# Designing a minibinder against a bS18 alanine acetyltransferase

The target is [ribosomal protein bS18]-alanine N-acetyltransferase from Alphaproteobacteria.

Target sequence: MSEIKIRDAAFARTYADIHSACFSHGWNESTMRQMLLMPGAVGLIAYNRDEPVGIVMYAYSPEQADIVTFGVLPPYRGKHVSDELIEESFRFLAEKGIKEVFLEVAVDNEHAIALYQRHGFKEVGRRPDYYVRGDVKTDAFVMRIEL

Starting binder: VPAFEFQAGGPGVPVEDVLADRHSQYSVHDAMNARQALGIDERSEIAREFRRALAHVRENQARILALLREAAAQ

The predicted pose of the binder on its target:
Amino acid sequence: MSEIKIRDAAFARTYADIHSACFSHGWNESTMRQMLLMPGAVGLIAYNRDEPVGIVMYAYSPEQADIVTFGVLPPYRGKHVSDELIEESFRFLAEKGIKEVFLEVAVDNEHAIALYQRHGFKEVGRRPDYYVRGDVKTDAFVMRIEL
Amino acid sequence: VPAFEFQAGGPGVPVEDVLADRHSQYSVHDAMNARQALGIDERSEIAREFRRALAHVRENQARILALLREAAAQ
């Protein structure tokens, strides 16, 4: 079981290190700091015995939030860390009065789609050719949950 | 269970596509990717205006694009 903590811009380095380990196009410390200083931004970090192992970041308005980024270090995947991050973030967002959460996810990201579906996200739209990686274009699902 | 990405928003929209306005709208994720790719100095006036615009991203689509294009021209 991981410990989930809300962490602000003072932890920008930790967010950047995890993001860069999770994604080929990682965000650096400056990008993370600017994201976390934005009004209506919140980030959470999952810890395994003081080791940061996962992150989720939201941008929110009074009634709705978007998942901006979400990643768990490879050795810690399949151990419910992502489920715990979502659950704790939903408690925070509901307390803030947020009524719904949106995200975009590549249509071929089967594991992420399955994670979102088991937490109650539903597909509500599709953006054609949204993600571009070299010559390969991939659609995005838009998914939504009402809290 | 194999490791996989839990990325919301996928691998990101290329900055050249953002600057060319090839998408109908841009998320906070798209805008932050473009900001990083352009190397905008976080202490600059452009960066301050960008952060303010992103707080209301849906209303500020045209402003965000204009700021990114201004940064790209420098």

All structures and outcomes here are computed rather than measured, so every statement about binding is a prediction drawn from a modeled interface.

## The N-terminal loop

What does Q7L do in the binder's N-terminal loop? Its predicted effect is positive, and the variant becomes the incumbent, the best design so far. Q7 rests against the target's F23. Leucine instead meets the target's F70, A112 and L115, while its backbone hydrogen-bonds to F70 and Y116. The binder's F6 gives up F70 and L115 and moves to F23. A nonpolar side chain at position 7 probably suits this hydrophobic patch and helps align the loop's backbone with the target strand.

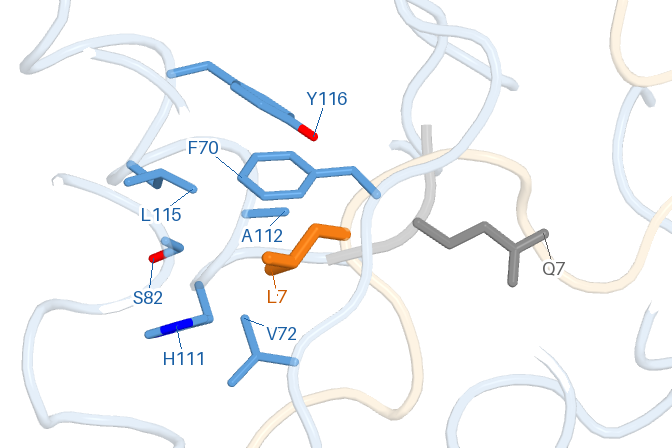
Q7L near the target's F70, A112, L115 and Y116, with the old side chain gray, the new one orange and target residues blue. In every panel, a dashed line is a polar contact in that particular model; the text follows the consensus of the predictions, so the two can differ.

## The helices and their neighboring loops

How does the binder respond to S24T/R52K/A55Q? The predicted effect is negative, so the incumbent stays. Positions 24 and 52 have no lasting contact with the target before or after. In helix 3, Q55 adds the target's M38 to the P39 contact that alanine makes. Elsewhere, the binder's M32 loses the target's T31 and Q34, and its E42 loses a salt bridge to R33. These losses may matter, but cannot be traced to one edit.

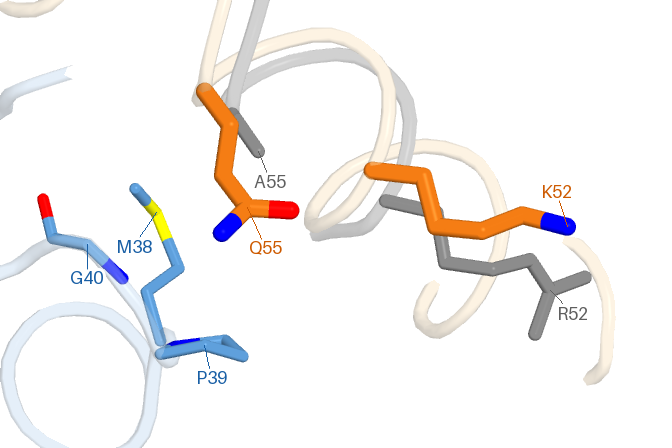
A55Q and R52K, shown with the target's M38, P39 and G40.

What follows from G10Y/H23W/R58D? The predicted effect is strongly negative, and the edits are dropped. The variant cannot be placed reliably on the target, so only the old contacts offer clues. The binder's loop residues G10 and H23 merely graze the target, but R58 in helix 4 hydrogen-bonds to the target's Q64 and forms a salt bridge with D66. Aspartate could repel D66, and the bulky new aromatics could disturb the loops.

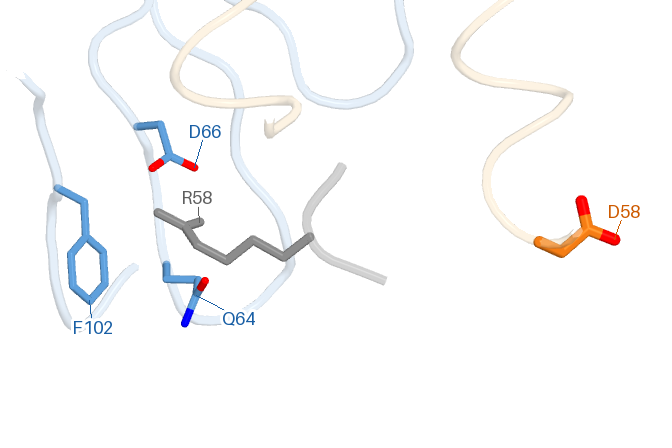
R58D, with the variant laid onto the earlier design's pose, near the target's Q64, D66 and F102.

What about V13I/R35M/A55Q? Here the predicted effect is positive, and all three edits enter the incumbent. Each position keeps its target partner: Y130 for loop residue 13, Q34 for residue 35 in helix 2, and P39 for residue 55. Isoleucine and methionine may offer better nonpolar surfaces, but the contacts do not explain the gain. A55Q has now appeared in both a losing and a winning set, so its own contribution is unknown.

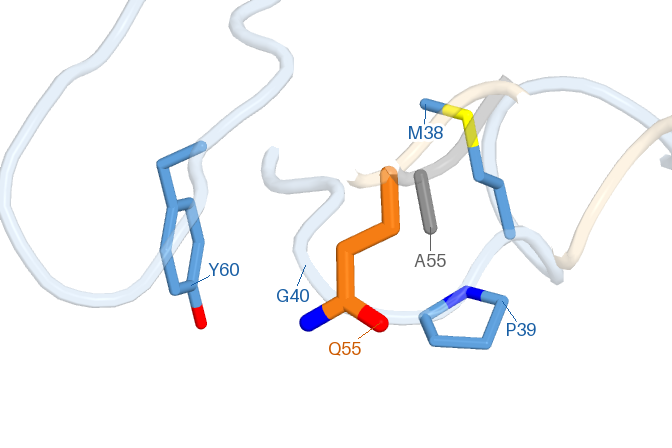
A55Q beside the target's M38, P39, G40 and Y60.

How do two aromatic edits, N33Y/E42F, fare? They have a large negative predicted effect and are not kept. In helix 2, Y33 still lies against the target's W27, but its hydrogen bond shifts from W27 to the backbone of H25. Loop residue F42 contacts the target's R33, Q34 and L37, yet cannot reproduce glutamate's hydrogen bond to S30 or its salt bridge to R33. Nonpolar contact seems a poor substitute here, although N33Y may share the cost.

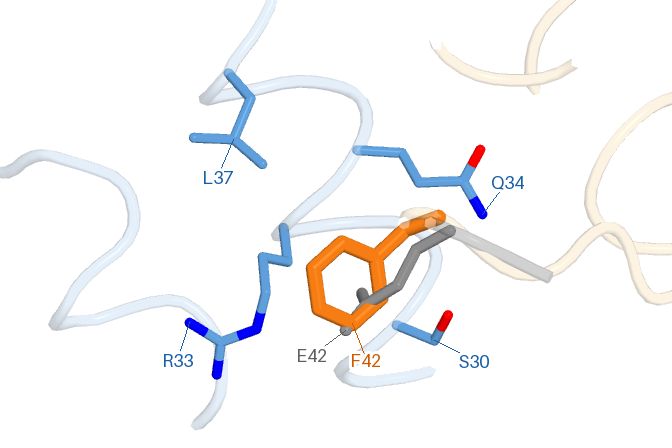
E42F among the target's S30, R33, Q34 and L37.

## The N-terminal loop and helices 1, 3 and 4

Does E5D, which shortens an acidic side chain, make a difference? The predicted effect is neutral, and the incumbent keeps E5. The residue's backbone hydrogen bond moves from the target's R77 to N109. Both bonds use the binder's main chain, which may be why side-chain length matters little.

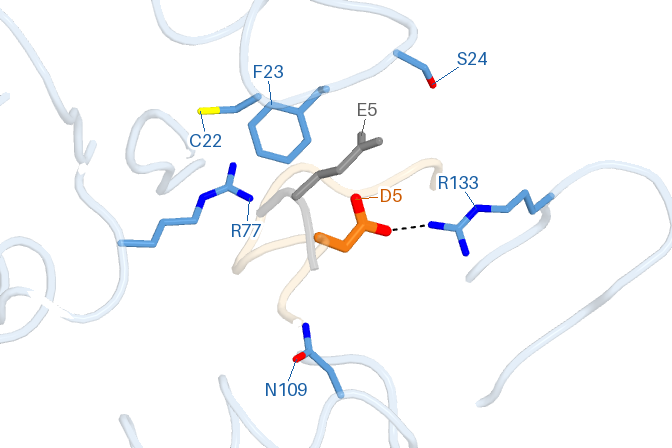
E5D, with target residues including F23, R77 and N109.

What happens with R51W in helix 3? The predicted effect is strongly negative, and arginine stays. R51 hydrogen-bonds to the target's Q34 and lies along Q34, L37 and M38. Tryptophan contacts the target's Q34, M35 and M38, but loses both L37 and the hydrogen bond. Farther away, the binder's A8 and V28 also lose contacts. This lone edit suggests that the site needs arginine's flexible reach and polar tip more than a broad ring.

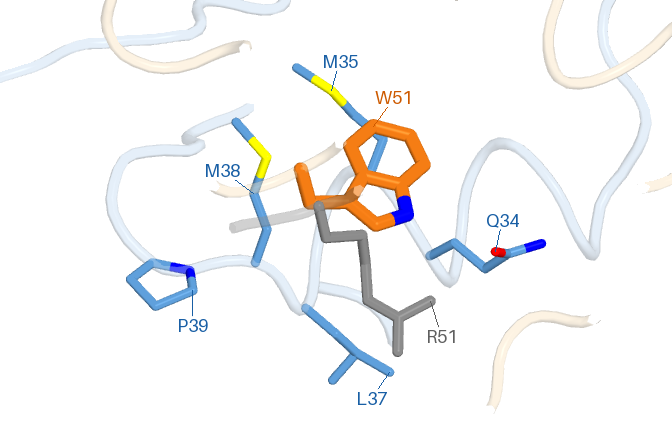
R51W beside the target's Q34, M35, L37 and M38.

What comes of A8T/D17E/V57H? The predicted effect is positive, and this variant takes over as the incumbent. T8 keeps alanine's backbone hydrogen bonds to the target's T69 and F70. It adds contact with I67 and hydrogen bonds to Y116 and the backbone of E104, as suits a residue with both a methyl and a hydroxyl group. E17 in helix 1 and H57 in helix 4 only brush the target. T8 is therefore the likeliest contributor, though it is not tested alone.

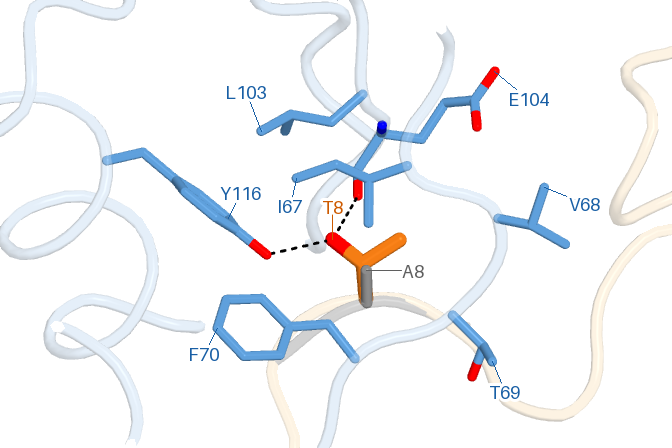
A8T among the target's I67, T69, F70, E104 and Y116.

## Around helices 2 and 3, and the loops

How does Q25T/A31F compare with the incumbent? Its predicted effect is positive, and both edits are carried forward. Loop residue 25 keeps its backbone hydrogen bond to the target's R127, while position 31 in helix 2 makes no lasting target contact as either residue. The binder's Q55 gains the target's G40. So small a change hardly explains the result, and an effect on the binder's own fold is only a possibility.

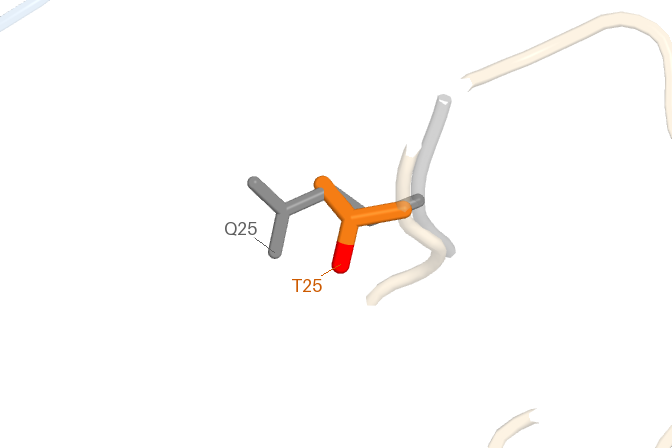
Q25T, with no target residue close enough to be drawn.

What do the three amides of E42Q/A47Q/R51N bring? They bring a large negative predicted effect and are discarded. Q42 still hydrogen-bonds to the target's S30, but has no charge for the salt bridge with R33. In helix 3, Q47 gains a hydrogen bond to the target's Q34, and N51 also bonds to Q34 but no longer reaches L37. The added hydrogen bonding apparently cannot make up for lost charge and reach.

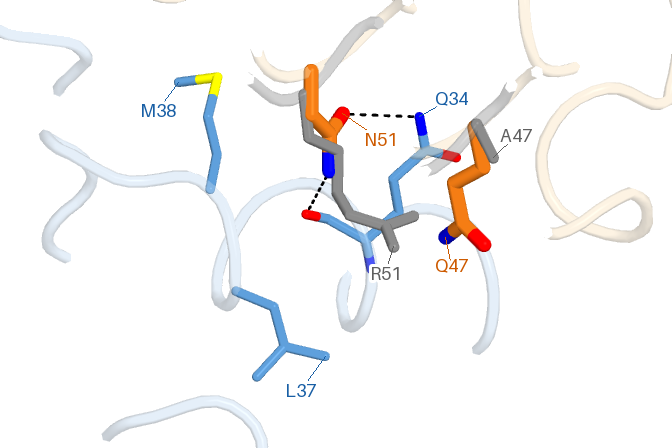
R51N and A47Q near the target's Q34, L37 and M38.

What is the result of L7Q/R58E? The predicted effect is negative, leaving the incumbent in place. Q7 shifts toward the target's C22, F23 and G71. It still touches F70, but loses the backbone bond to it, along with the A112 and L115 contacts. E58 keeps the hydrogen bond to the target's Q64 but cannot form a salt bridge with D66. Both edits plausibly hurt, and the first reverses an edit that was favorable alone.

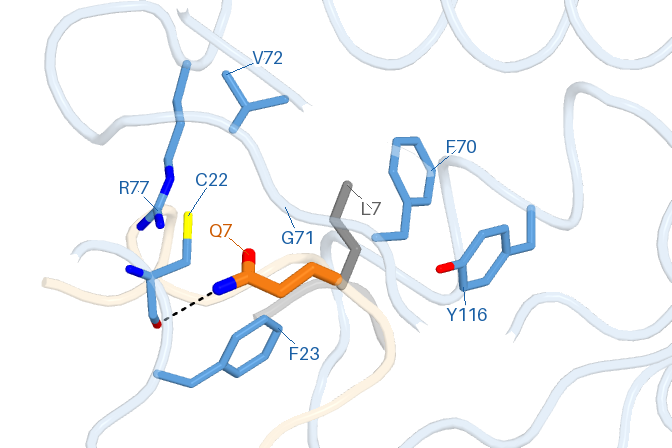
L7Q, shown with the target's C22, F23, F70 and G71.

How does the interface take V28L/H29Y/R51Y? The predicted effect is strongly negative, and none of the edits is retained. In helix 2, L28 keeps the target's V68 and trades A59 for M35. Y29 stays against the target's W27 and gains H19 and V68, but loses the hydrogen bond to Y130. Y51 touches only Q34, without hydrogen-bonding to it. The loss of R51 is a likely cause, given the tryptophan result, so the helix 2 edits cannot be judged separately.

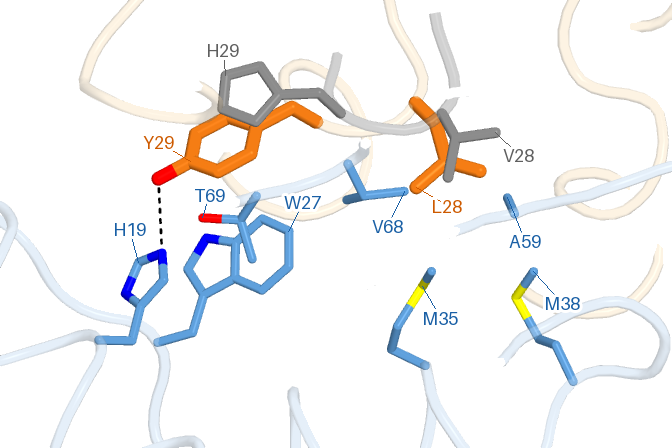
H29Y and V28L near the target's H19, W27, M35, A59 and V68.

Where does P11E/N33S leave the design? The variant has a negative predicted effect and is set aside. Loop residue 11 leaves the target's H25 to contact Y131 and form a salt bridge with R133. S33 preserves asparagine's hydrogen bond to the target's W27. These contacts do not explain the decline, though removing proline may loosen the loop. A new salt bridge does not guarantee a better prediction.

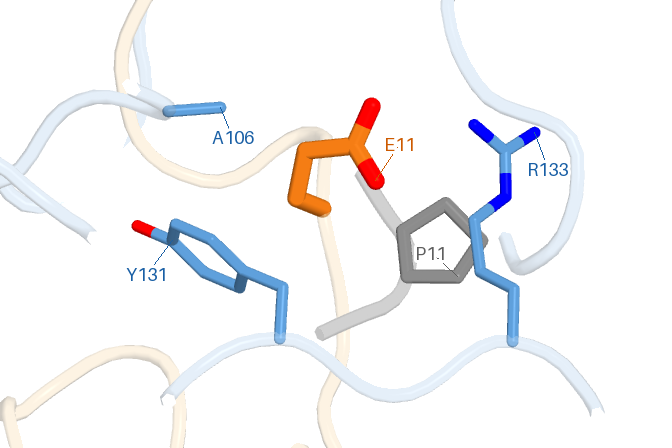
P11E, with the old binder laid onto the new pose, near the target's A106, Y131 and R133.

## The N-terminal loop and the polar contacts beyond it

Does A3L matter, near the start of the binder's chain? Its predicted effect is neutral, and A3 stays. Alanine and leucine both only skim the target's R77, so the extra nonpolar surface probably has little to bury itself against.

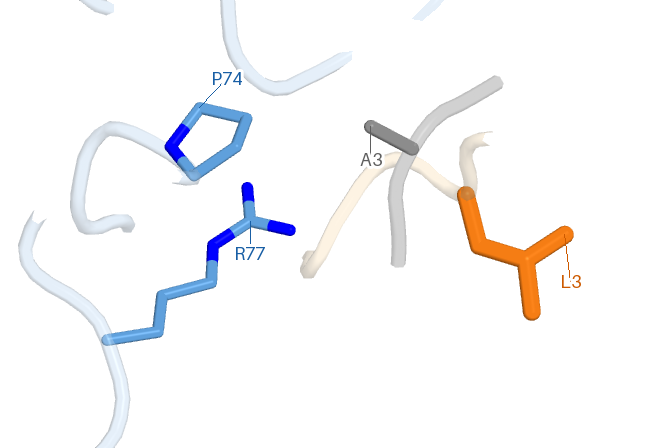
A3L near the target's P74 and R77.

And the neighboring pair, E5L/F6Y? The predicted effect is negative, so the incumbent is unchanged. L5 keeps both the contact and the backbone hydrogen bond with the target's R77. Y6, like phenylalanine, rests against F23 and bonds through its backbone to N109. The unchanged contacts leave the result unexplained. Losing an acidic group near R77 or adding a hydroxyl beside F23 might be responsible.

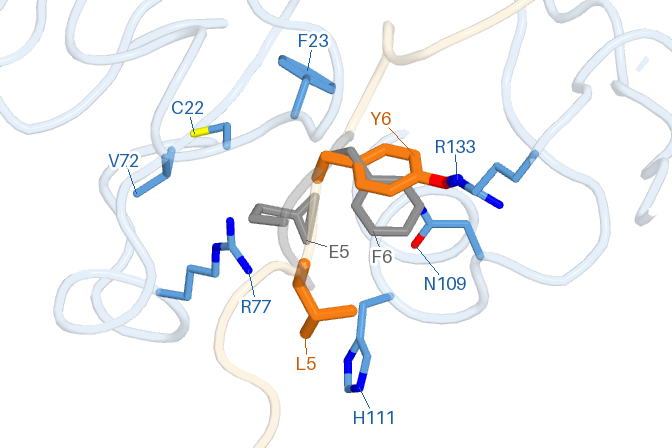
F6Y and E5L, with the target's F23, R77 and N109.

What does L7R/T8S/H56S do? This set is negative in its predicted effect and is not adopted. R7 leaves the target's F70, A112 and L115 for F23, much as the starting glutamine does. S8 keeps hydrogen bonds to the target's F70 and E104 but loses I67, T69 and Y116. Loop residue 56 gives up only a glancing contact. The pattern again suggests that position 7 should be nonpolar, and that threonine's methyl may help seat position 8.

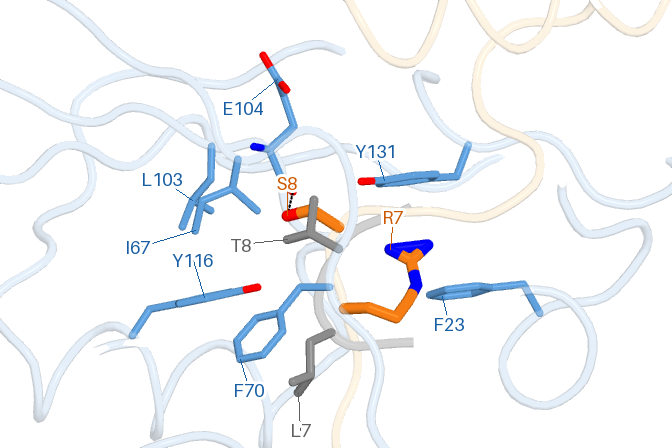
T8S and L7R near the target's F23, I67, F70, E104 and Y116.

How does F4L/Q36N/E42R turn out? The predicted effect is large and negative, and the incumbent stands. Position 4 stays at the fringe, near the target's R77. In helix 2, N36 keeps most of glutamine's contacts with the target's W27, N28 and T31, but loses the bond to G26. R42 loses the S30 hydrogen bond and the R33 salt bridge, and its positive charge may repel R33. Every replacement of E42 tried here comes with a large predicted loss, though always alongside other edits.

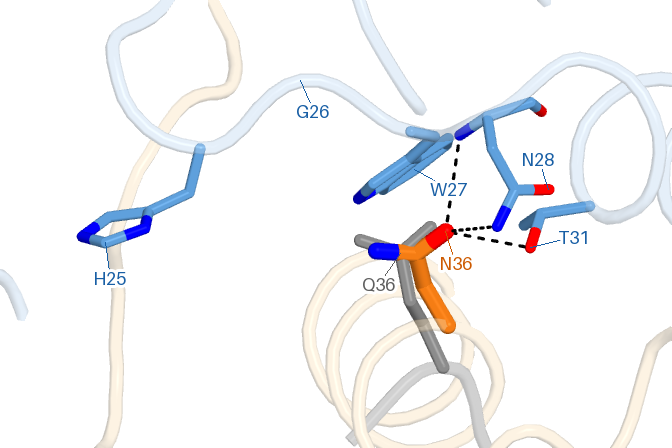
Q36N beside the target's G26, W27, N28 and T31.

What changes with E5Q/I13V/D30M? The predicted effect is negative, and the edits are rejected. Q5 loses the backbone hydrogen bond to the target's R77, and V13 moves from Y130 to V132. In helix 2, M30 still touches the target's Y130, but lacks aspartate's hydrogen bond to it and the salt bridge to R127. That loss is a plausible cause, though the trial does not isolate it.

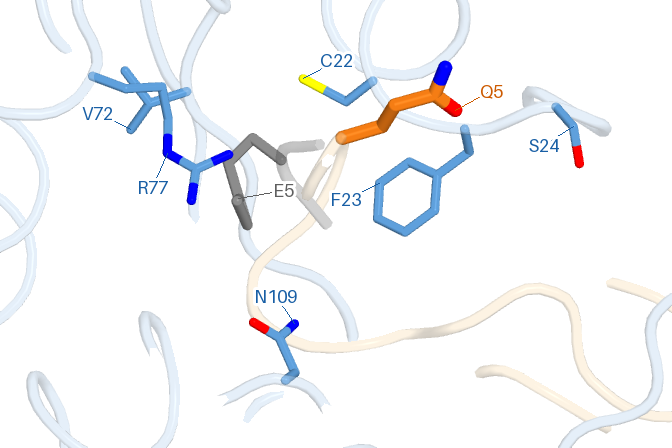
E5Q, with the target's C22, V72, R77 and N109.

## What this target wants from a binder

The best design carries Q7L/A8T/V13I/D17E/Q25T/A31F/R35M/A55Q/V57H. Relative to the start, the predicted effect is strongly positive, and the interface is modeled with confidence.

Final binder: VPAFEFLTGGPGIPVEEVLADRHSTYSVHDFMNAMQALGIDERSEIAREFRRALQHHRENQARILALLREAAAQ

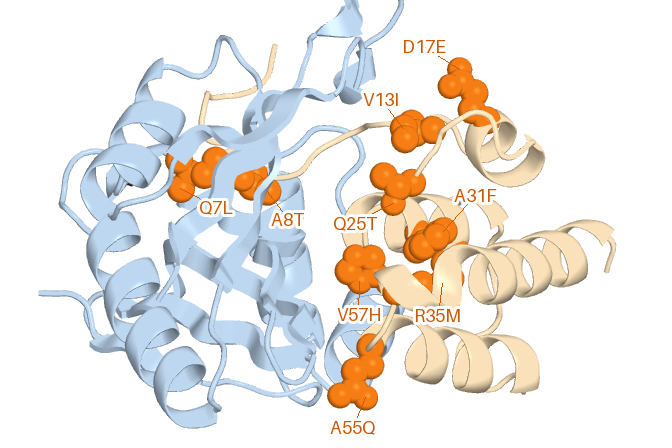
The final complex, with the target pale blue, the binder pale orange and side chains that differ from the start as orange spheres.

In the binder's N-terminal loop, the predictions favor leucine at position 7, against the target's F70, A112 and L115. They also favor threonine at position 8, reaching I67, E104 and Y116, with both residues bonded to the backbone of F70. Positions 3 and 5 each tolerate the one edit tried alone there.

In helix 2, the favored design sets nonpolar V28 against the target's A59 and V68, and M32 against W27, T31, Q34 and M35. The binder's polar H29, N33 and Q36 supply hydrogen bonds around the target's W27 and Y130.

The predictions also favor keeping complementary charges: binder D30 with target R127, E42 with R33, and R58 with D66, although this evidence comes from combined edits. Position 51 appears to need a long, flexible hydrogen-bond donor, as arginine is, to span the target's Q34, L37 and M38.

They weigh against polar or charged residues at position 7, rings or short side chains at 51, and removing or reversing the paired charges. The clearest lessons are Q7L and R51W, because each is tested alone.